Student: Which surface of the target, the phosphohistidine phosphatase SixA from Brumimicrobium, does this minibinder cover? The target reads: MKLYLLRHGEAYDSSSTGKDFDRELTDHGVEQVNQIKKRLENEASEAEFCVFCSSASRTKQTYEIIAPSLSISSISFLKEMYLADHTYMLNFLWNNEHQDDTVLLIGHNNGLSDLASYLLDQKIVLPTSGLLIIDFPELKNLSDIGLGTGVEVSKCFPE

The starting binder reads: SREKFVKLLNMALEELREEFPEFDASVEKQLEEYFEEFIAAGKGGSDDLLDEIHFQFKQILKRR

Modelled complex:
Amino acid sequence: MKLYLLRHGEAYDSSSTGKDFDRELTDHGVEQVNQIKKRLENEASEAEFCVFCSSASRTKQTYEIIAPSLSISSISFLKEMYLADHTYMLNFLWNNEHQDDTVLLIGHNNGLSDLASYLLDQKIVLPTSGLLIIDFPELKNLSDIGLGTGVEVSKCFPE
Amino acid sequence: SREKFVKLLNMALEELREEFPEFDASVEKQLEEYFEEFIAAGKGGSDDLLDEIHFQFKQILKRR
Repeated sequence: MKLYLLRHGEAYDSSSTGKDFDRELTDHGVEQVNQIKKRLENEASEAEFCVFCSSASRTKQTYEIIAPSLSISSISFLKEMYLADHTYMLNFLWNNEHQDDTVLLIGHNNGLSDLASYLLDQKIVLPTSGLLIIDFPELKNLSDIGLGTGVEVSKCFPE
Repeated sequence: SREKFVKLLNMALEELREEFPEFDASVEKQLEEYFEEFIAAGKGGSDDLLDEIHFQFKQILKRR
């Protein structure tokens, strides 16, 4: 079974509201995410995705760009995913009810990078719009994921 | 540039100070000390700095 981790694309340094939550993607950020969209068109054509996305503007916009390239069984926009740490995300994945679907998390650093590093037991740093695909060949469901149980299958780190 | 990153740090601290009653002088000092090294190292871009500032703010509050 596979877990997809995607960090939002490059965002503006500020927002019209002055809040970090509301920062939006730059044109370059959109271009970065379009590279991910093309990668997903090639690699994800047979999967059904359960998507959990931070409700921040930049992560929502990232989702909106890639969503047409995915077969999506469910999409949740969660405030709790906004700048979540890796322990929160581990607990969230352990309690995942969609064990038959491929899971995609769309979120932020450093929580995503820390989660990836924990699951792979090696230092991983996701750039903006970084996609990482992790497989768990010894596991039947996400409730058993832990330190070093993952294997990196693929990554796409746009410039 | 270092100058841009210092400006972004100060902007983020002002946002946090205005938005969160929990943001006090102790929290501000911890963030400033942490990010002195981050900025000196020249790591990443604006998203890396801003995401980290807001992330570390949440972590400091959790320890309380």

Tutor: It covers a polar, mostly loop-built surface around target Arg7, His8, Arg23 and Arg58, flanked by Asp13, Asp20 and Asp85. The binder meets it with its first and third helices. All structures and binding effects here are computed, with nothing made or measured.

Student: What happens with Asp48→Ala and Asp51→Asn together, in the binder's third helix?

Tutor: The pair brings a large predicted loss. Asp48 forms a salt bridge with target Arg7, and Asp51 with Arg7, Arg23 and Arg58. Both edits remove negative charge from this positive patch, which may explain why no reliable complex emerges, but their shares cannot be separated.

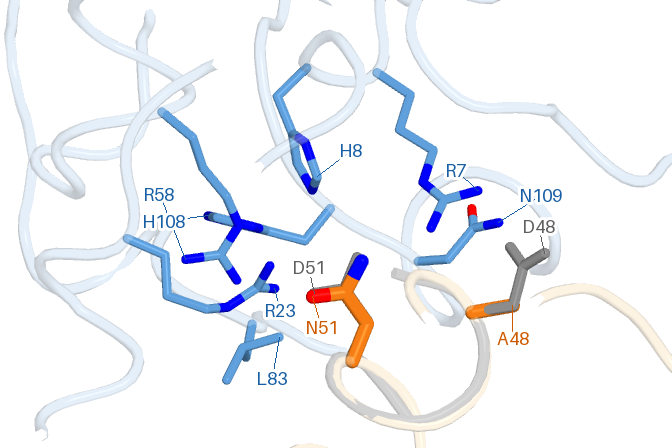
Asp51→Asn, overlaid on the earlier pose with Asp48→Ala, near target Arg7, Arg23 and Arg58, with old side chains gray, new ones orange and target residues blue. Here and below, any dashes link polar atoms that lie close in one sampled model; the text follows the consensus of the predictions, so the two can differ.

Student: And Phe55→Tyr, further along that helix?

Tutor: The predicted effect is about neutral. Either ring rests against target Asp85, and the added hydroxyl finds no steady partner. Binder His54 loses contact with target Leu83. The starting design remains the parent sequence, the best so far, on which each edit is made.

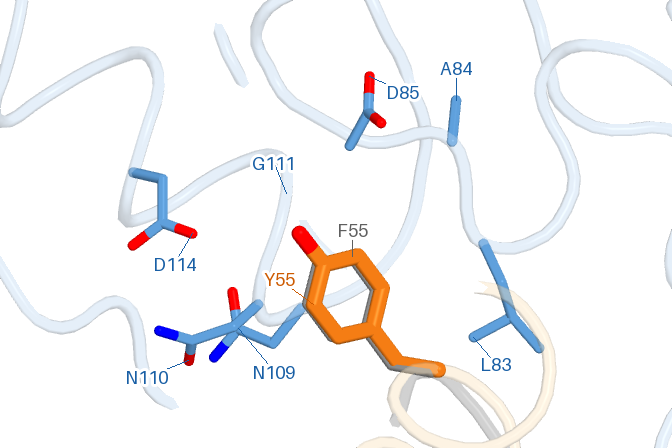
Phe55→Tyr beside target Leu83, Asp85 and Asn110.

Student: What about Asp51→Asn alone?

Tutor: It is strongly disfavored by the calculation. Besides pairing with the arginines, Asp51 hydrogen-bonds to target His8 and touches Leu83. Asparagine has nearly the same shape, yet the binder gets no dependable placement, so the charge seems to matter.

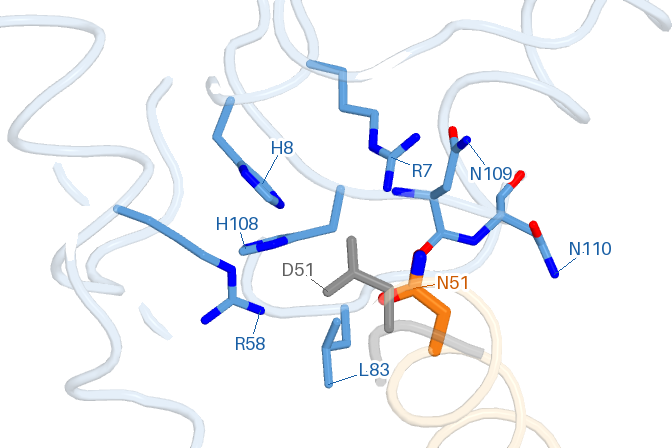
Asp51→Asn near target Arg7, His8 and Arg58.

Student: How does a design with Ala25→Glu and Asp51→Glu fare?

Tutor: It earns a predicted gain and becomes the parent sequence. Position 25, in the second helix, makes no steady target contact before or after. Glu51 keeps the salt bridges to target Arg7 and Arg58 and the hydrogen bond to His8. It gives up Arg23, but hydrogen-bonds to His108 and the Asn109 backbone and no longer crowds the like-charged Asp20. Target Leu83 also trades binder His54 for Lys58. Glutamate's extra reach is a plausible cause, though neither edit is tried alone.

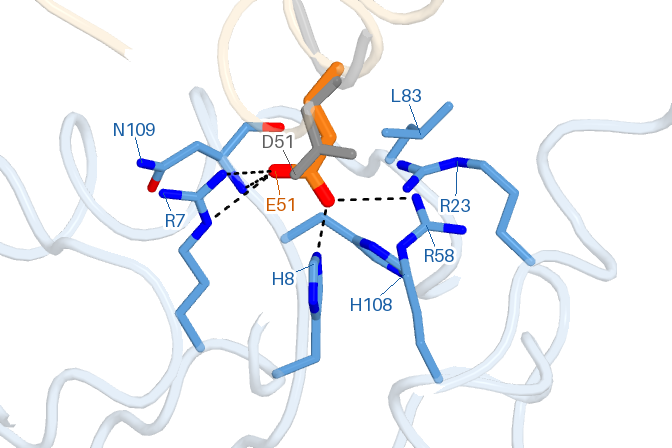
Asp51→Glu among target Arg7, His8, Arg58, His108 and Asn109.

Student: What does Phe55→Tyr do in this background?

Tutor: Here it is predicted to impair binding. Phe55 now touches both Asp85 and Asn110 of the target, while tyrosine keeps only Asp85. Other contacts shift, with binder Lys58 hydrogen-bonding to the Leu83 backbone instead of packing against that residue. Losing Asn110 may be why a previously neutral edit now has a cost.

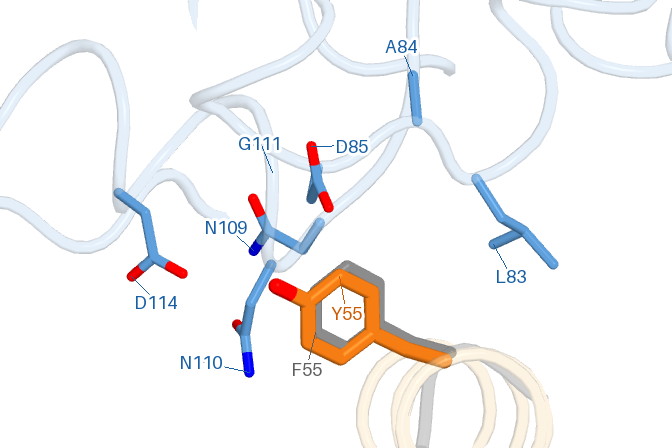
Phe55→Tyr beside target Asp85 and Asn110.

Student: Suppose the edit is Glu51→Val?

Tutor: The predicted effect is sharply negative, and the complex becomes uncertain. Valine's short, branched hydrocarbon cannot replace glutamate's salt bridges or its hydrogen bonds to the target histidines.

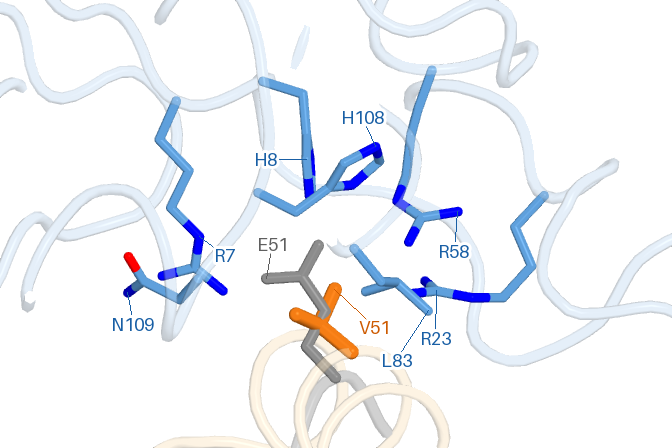
Glu51→Val, overlaid on the earlier pose, near target Arg7, His8 and Arg58.

Student: What about Ser46→Asn, at the start of the third helix?

Tutor: That design is far inferior by the score. Ser46 hydrogen-bonds to target Asp13. Asparagine can also donate hydrogen bonds, but its larger side chain may not fit. With no trustworthy binding geometry, that remains a guess.

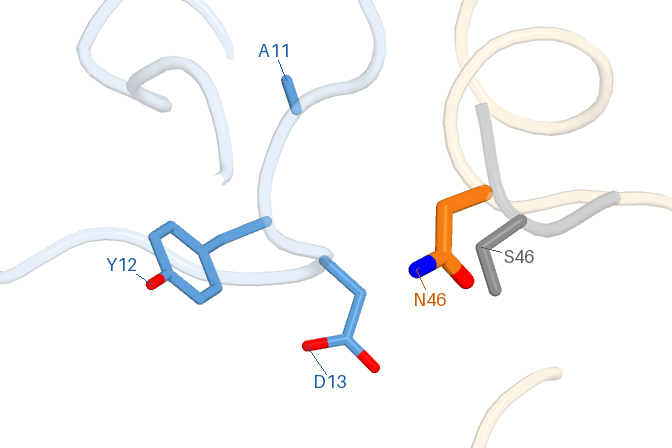
Ser46→Asn beside target Ala11, Tyr12 and Asp13.

Student: And Met11→Lys combined with Asp48→Arg?

Tutor: Together they give a large predicted loss, with no settled position for the binder. Met11, in the first helix, lies against target Ser14, and Asp48 pairs with Arg7. Arginine at 48 would put positive charge beside positive charge, although lysine at 11 could also contribute.

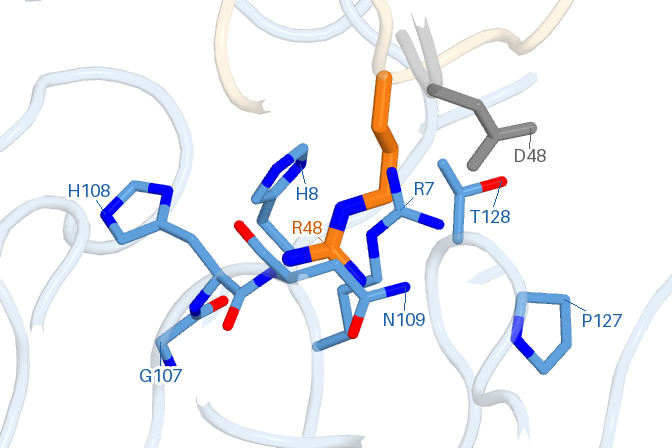
Asp48→Arg, overlaid on the earlier pose, near target Arg7, His8 and Thr128.

Student: How do Glu15→Asp and Leu50→Met turn out?

Tutor: The calculation strongly disfavors the pair. Glu15 lies along target Lys19 and Asp20 and hydrogen-bonds to the Asp20 backbone. The shorter Asp15 keeps that bond but loses the packing and brings its charge close to Asp20's. Meanwhile, Leu50 rests on target Asp13 and Arg23, whereas Met50 touches Asp20 instead. Repulsion, lost packing or both could be responsible.

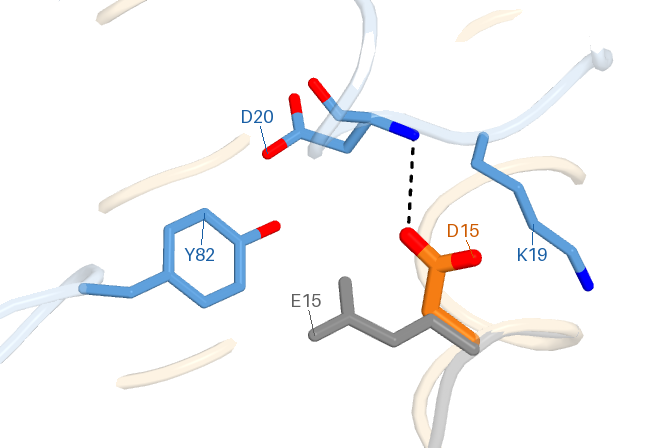
Glu15→Asp near target Lys19, Asp20 and Tyr82, with the old binder overlaid on the new pose.

Student: What is the effect of Glu51→Asn?

Tutor: It is predicted to impair binding severely, leaving the docking unresolved. Asparagine can form hydrogen bonds, but it lacks both glutamate's reach and the charge that pairs with target Arg7 and Arg58.

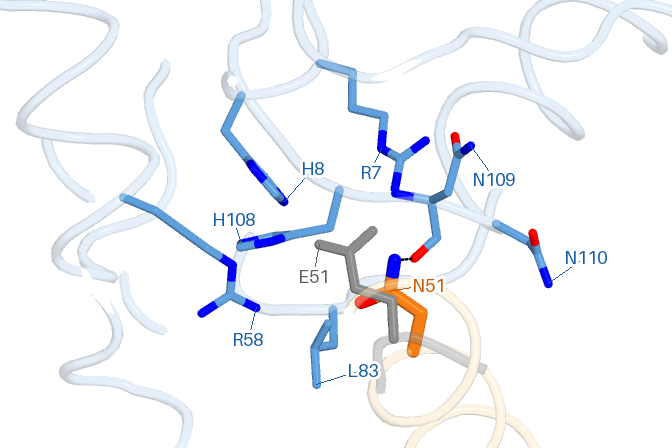
Glu51→Asn near target Arg7, Arg58 and His108.

Student: And Glu51→Arg?

Tutor: This is far inferior by the score, and yields no credible complex. A bulky positive side chain replaces the partner of target Arg7 and Arg58, probably turning attraction into repulsion.

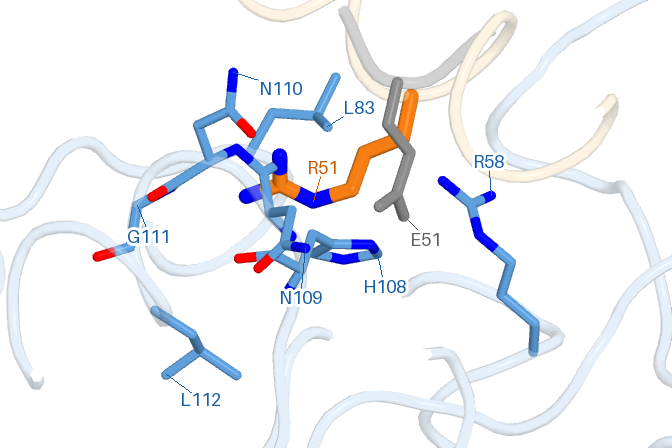
Glu51→Arg, overlaid on the earlier pose, near target Arg58, His108 and Asn109.

Student: What comes of Ser46→Asp with Phe55→Leu?

Tutor: Their predicted effect is strongly negative. Aspartate would put a like charge where Ser46 hydrogen-bonds to target Asp13, and leucine removes the flat ring lying on Asp85 and Asn110. The binder's placement is too uncertain to show which matters more.

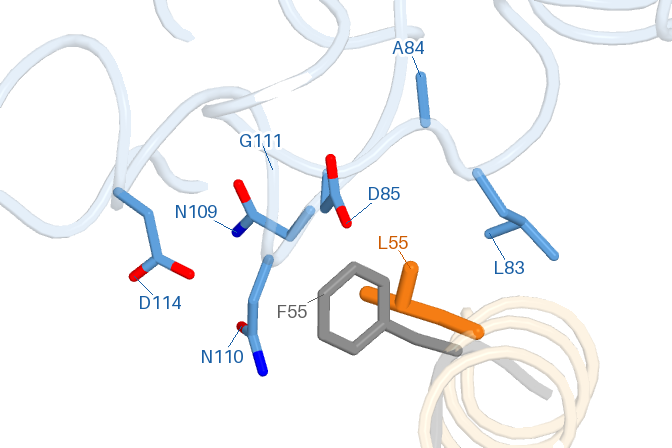
Phe55→Leu, overlaid on the earlier pose, beside target Asp85 and Asn110.

Student: How does Glu51→His compare with the parent sequence?

Tutor: It shows a large predicted loss, with no well-defined binding mode. Histidine is polar, but its ring offers no negative charge to the target's arginines and may fit poorly beside His8 and His108.

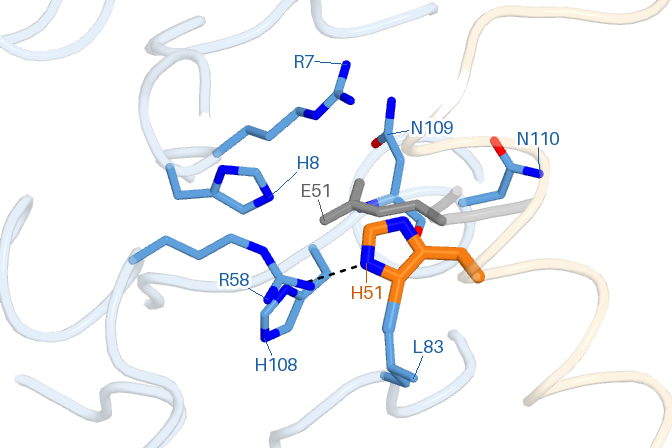
Glu51→His near target Arg7, His8 and His108.

Student: What about Asp47→His together with Phe55→Leu?

Tutor: The combination is heavily disfavored by the calculation, which finds no convincing arrangement. Asp47 forms a salt bridge with target Arg23, hydrogen-bonds to the Ala11 backbone and touches Thr128. Histidine would forfeit the salt bridge, but the ring at 55 disappears too, so neither edit can take the blame alone.

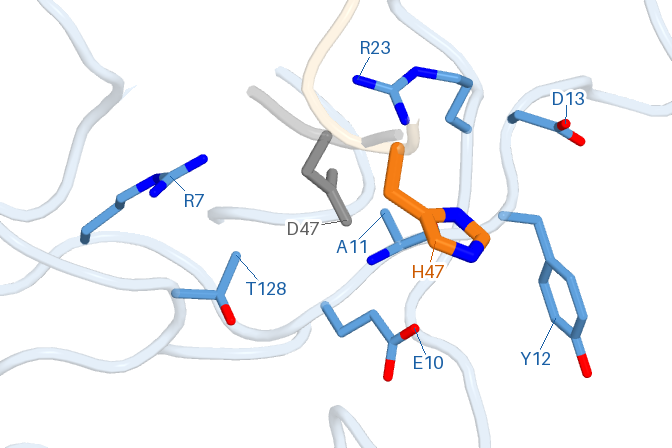
Asp47→His near target Ala11, Arg23 and Thr128.

Student: And Glu33→Gly, in the second helix?

Tutor: It is predicted to improve binding, and this design becomes the parent sequence. Neither residue makes steady contact with the target, so the contacts do not explain it. Glycine usually destabilizes helices, which makes this a poor basis for a general rule.

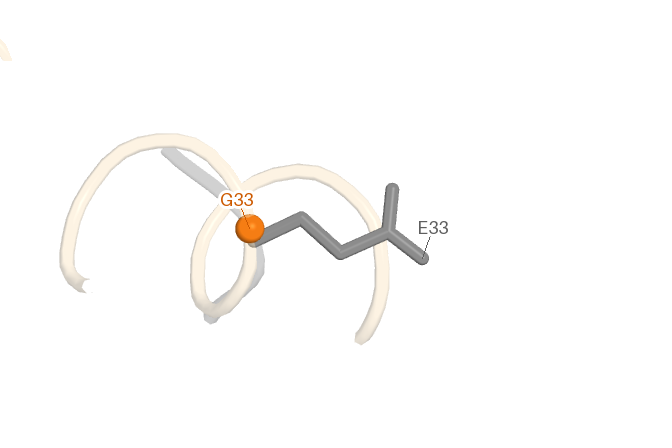
Glu33→Gly, with no target residue close enough to be drawn.

Student: What does Glu52→Phe do in the third helix?

Tutor: The result is superior by the score and is carried forward. Glu52 hydrogen-bonds to target Asn110, while phenylalanine only grazes it. Shedding a charge or favoring the helix's position might help, but the contacts offer no clear reason.

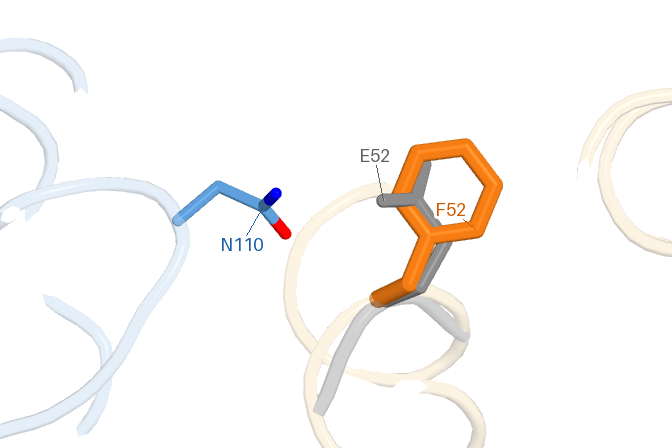
Glu52→Phe beside target Asn110.

Student: How about Glu51→Met on that parent sequence?

Tutor: The predicted effect is steeply negative, and the binder is no longer reliably placed. Methionine has similar length and flexibility, but cannot form glutamate's salt bridges to target Arg7 and Arg58. Reach alone appears insufficient.

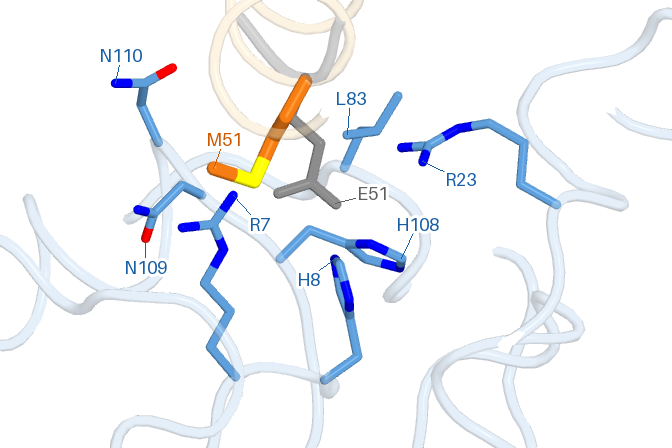
Glu51→Met, overlaid on the earlier pose, near target Arg7, His8 and His108.

Student: And Glu51→Gly?

Tutor: That brings a large predicted loss and an undetermined binding geometry. Removing the side chain takes away its salt bridges, its hydrogen bonds and its packing on target Leu83. Since both small and large replacements fare badly, the missing carboxylate is the likeliest common cause.

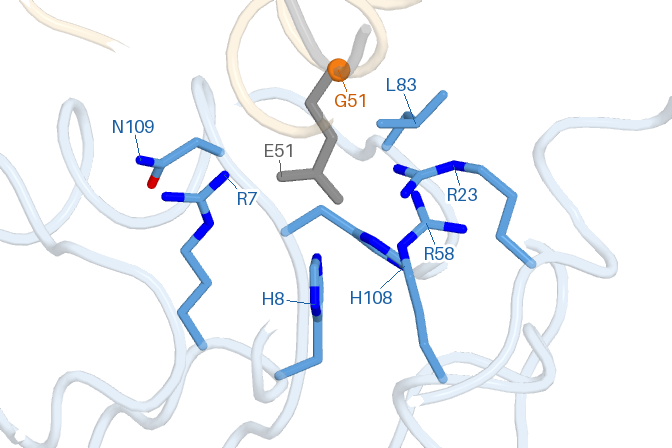
Glu51→Gly, overlaid on the earlier pose, near target Arg7, Arg58 and Leu83.

Student: Which design is best overall?

Tutor: The one carrying Ala25→Glu, Glu33→Gly, Asp51→Glu and Glu52→Phe. It is far superior to the start by the score, and its interface is predicted with confidence. Its sequence is: SREKFVKLLNMALEELREEFPEFDESVEKQLEGYFEEFIAAGKGGSDDLLEFIHFQFKQILKRR

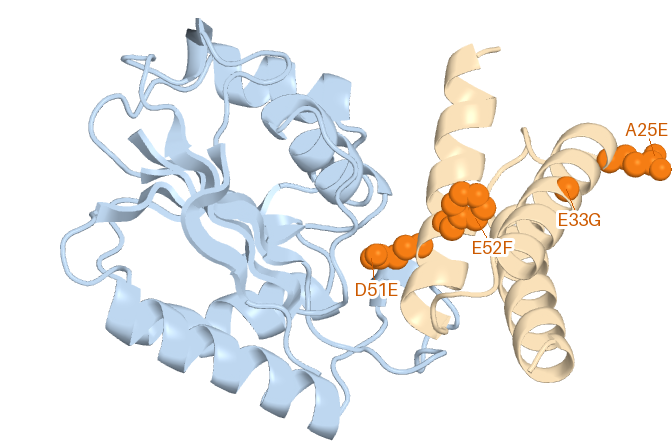
The final complex, with the target pale blue, the binder pale orange and side chains that differ from the start as orange spheres.

Student: So what does this target want from a binder?

Tutor: Above all, the predictions favor a carboxylate at binder position 51, facing target Arg7, Arg58 and His8. The best design uses glutamate, which also reaches His108 and Asn109. Beside it, Asp47 and Asp48 pair with target Arg23 and Arg7, though they are changed only alongside other edits.

Around this acidic center, the predictions favor a small serine at 46 for target Asp13 and phenylalanine at 55 against Asp85 and Asn110. Glu15 and Leu50 are best kept, on evidence from a joint edit. Binder Lys4 and Lys62 complement target Asp13 and Asp85 but are never varied. Phe52 and Gly33 are favored without a clear contact explanation.

The calculations argue against a neutral or positive residue at 51 and a larger side chain at 46. Less directly, they warn against removing the neighboring acids or pushing negative charge toward target Asp13 and Asp20.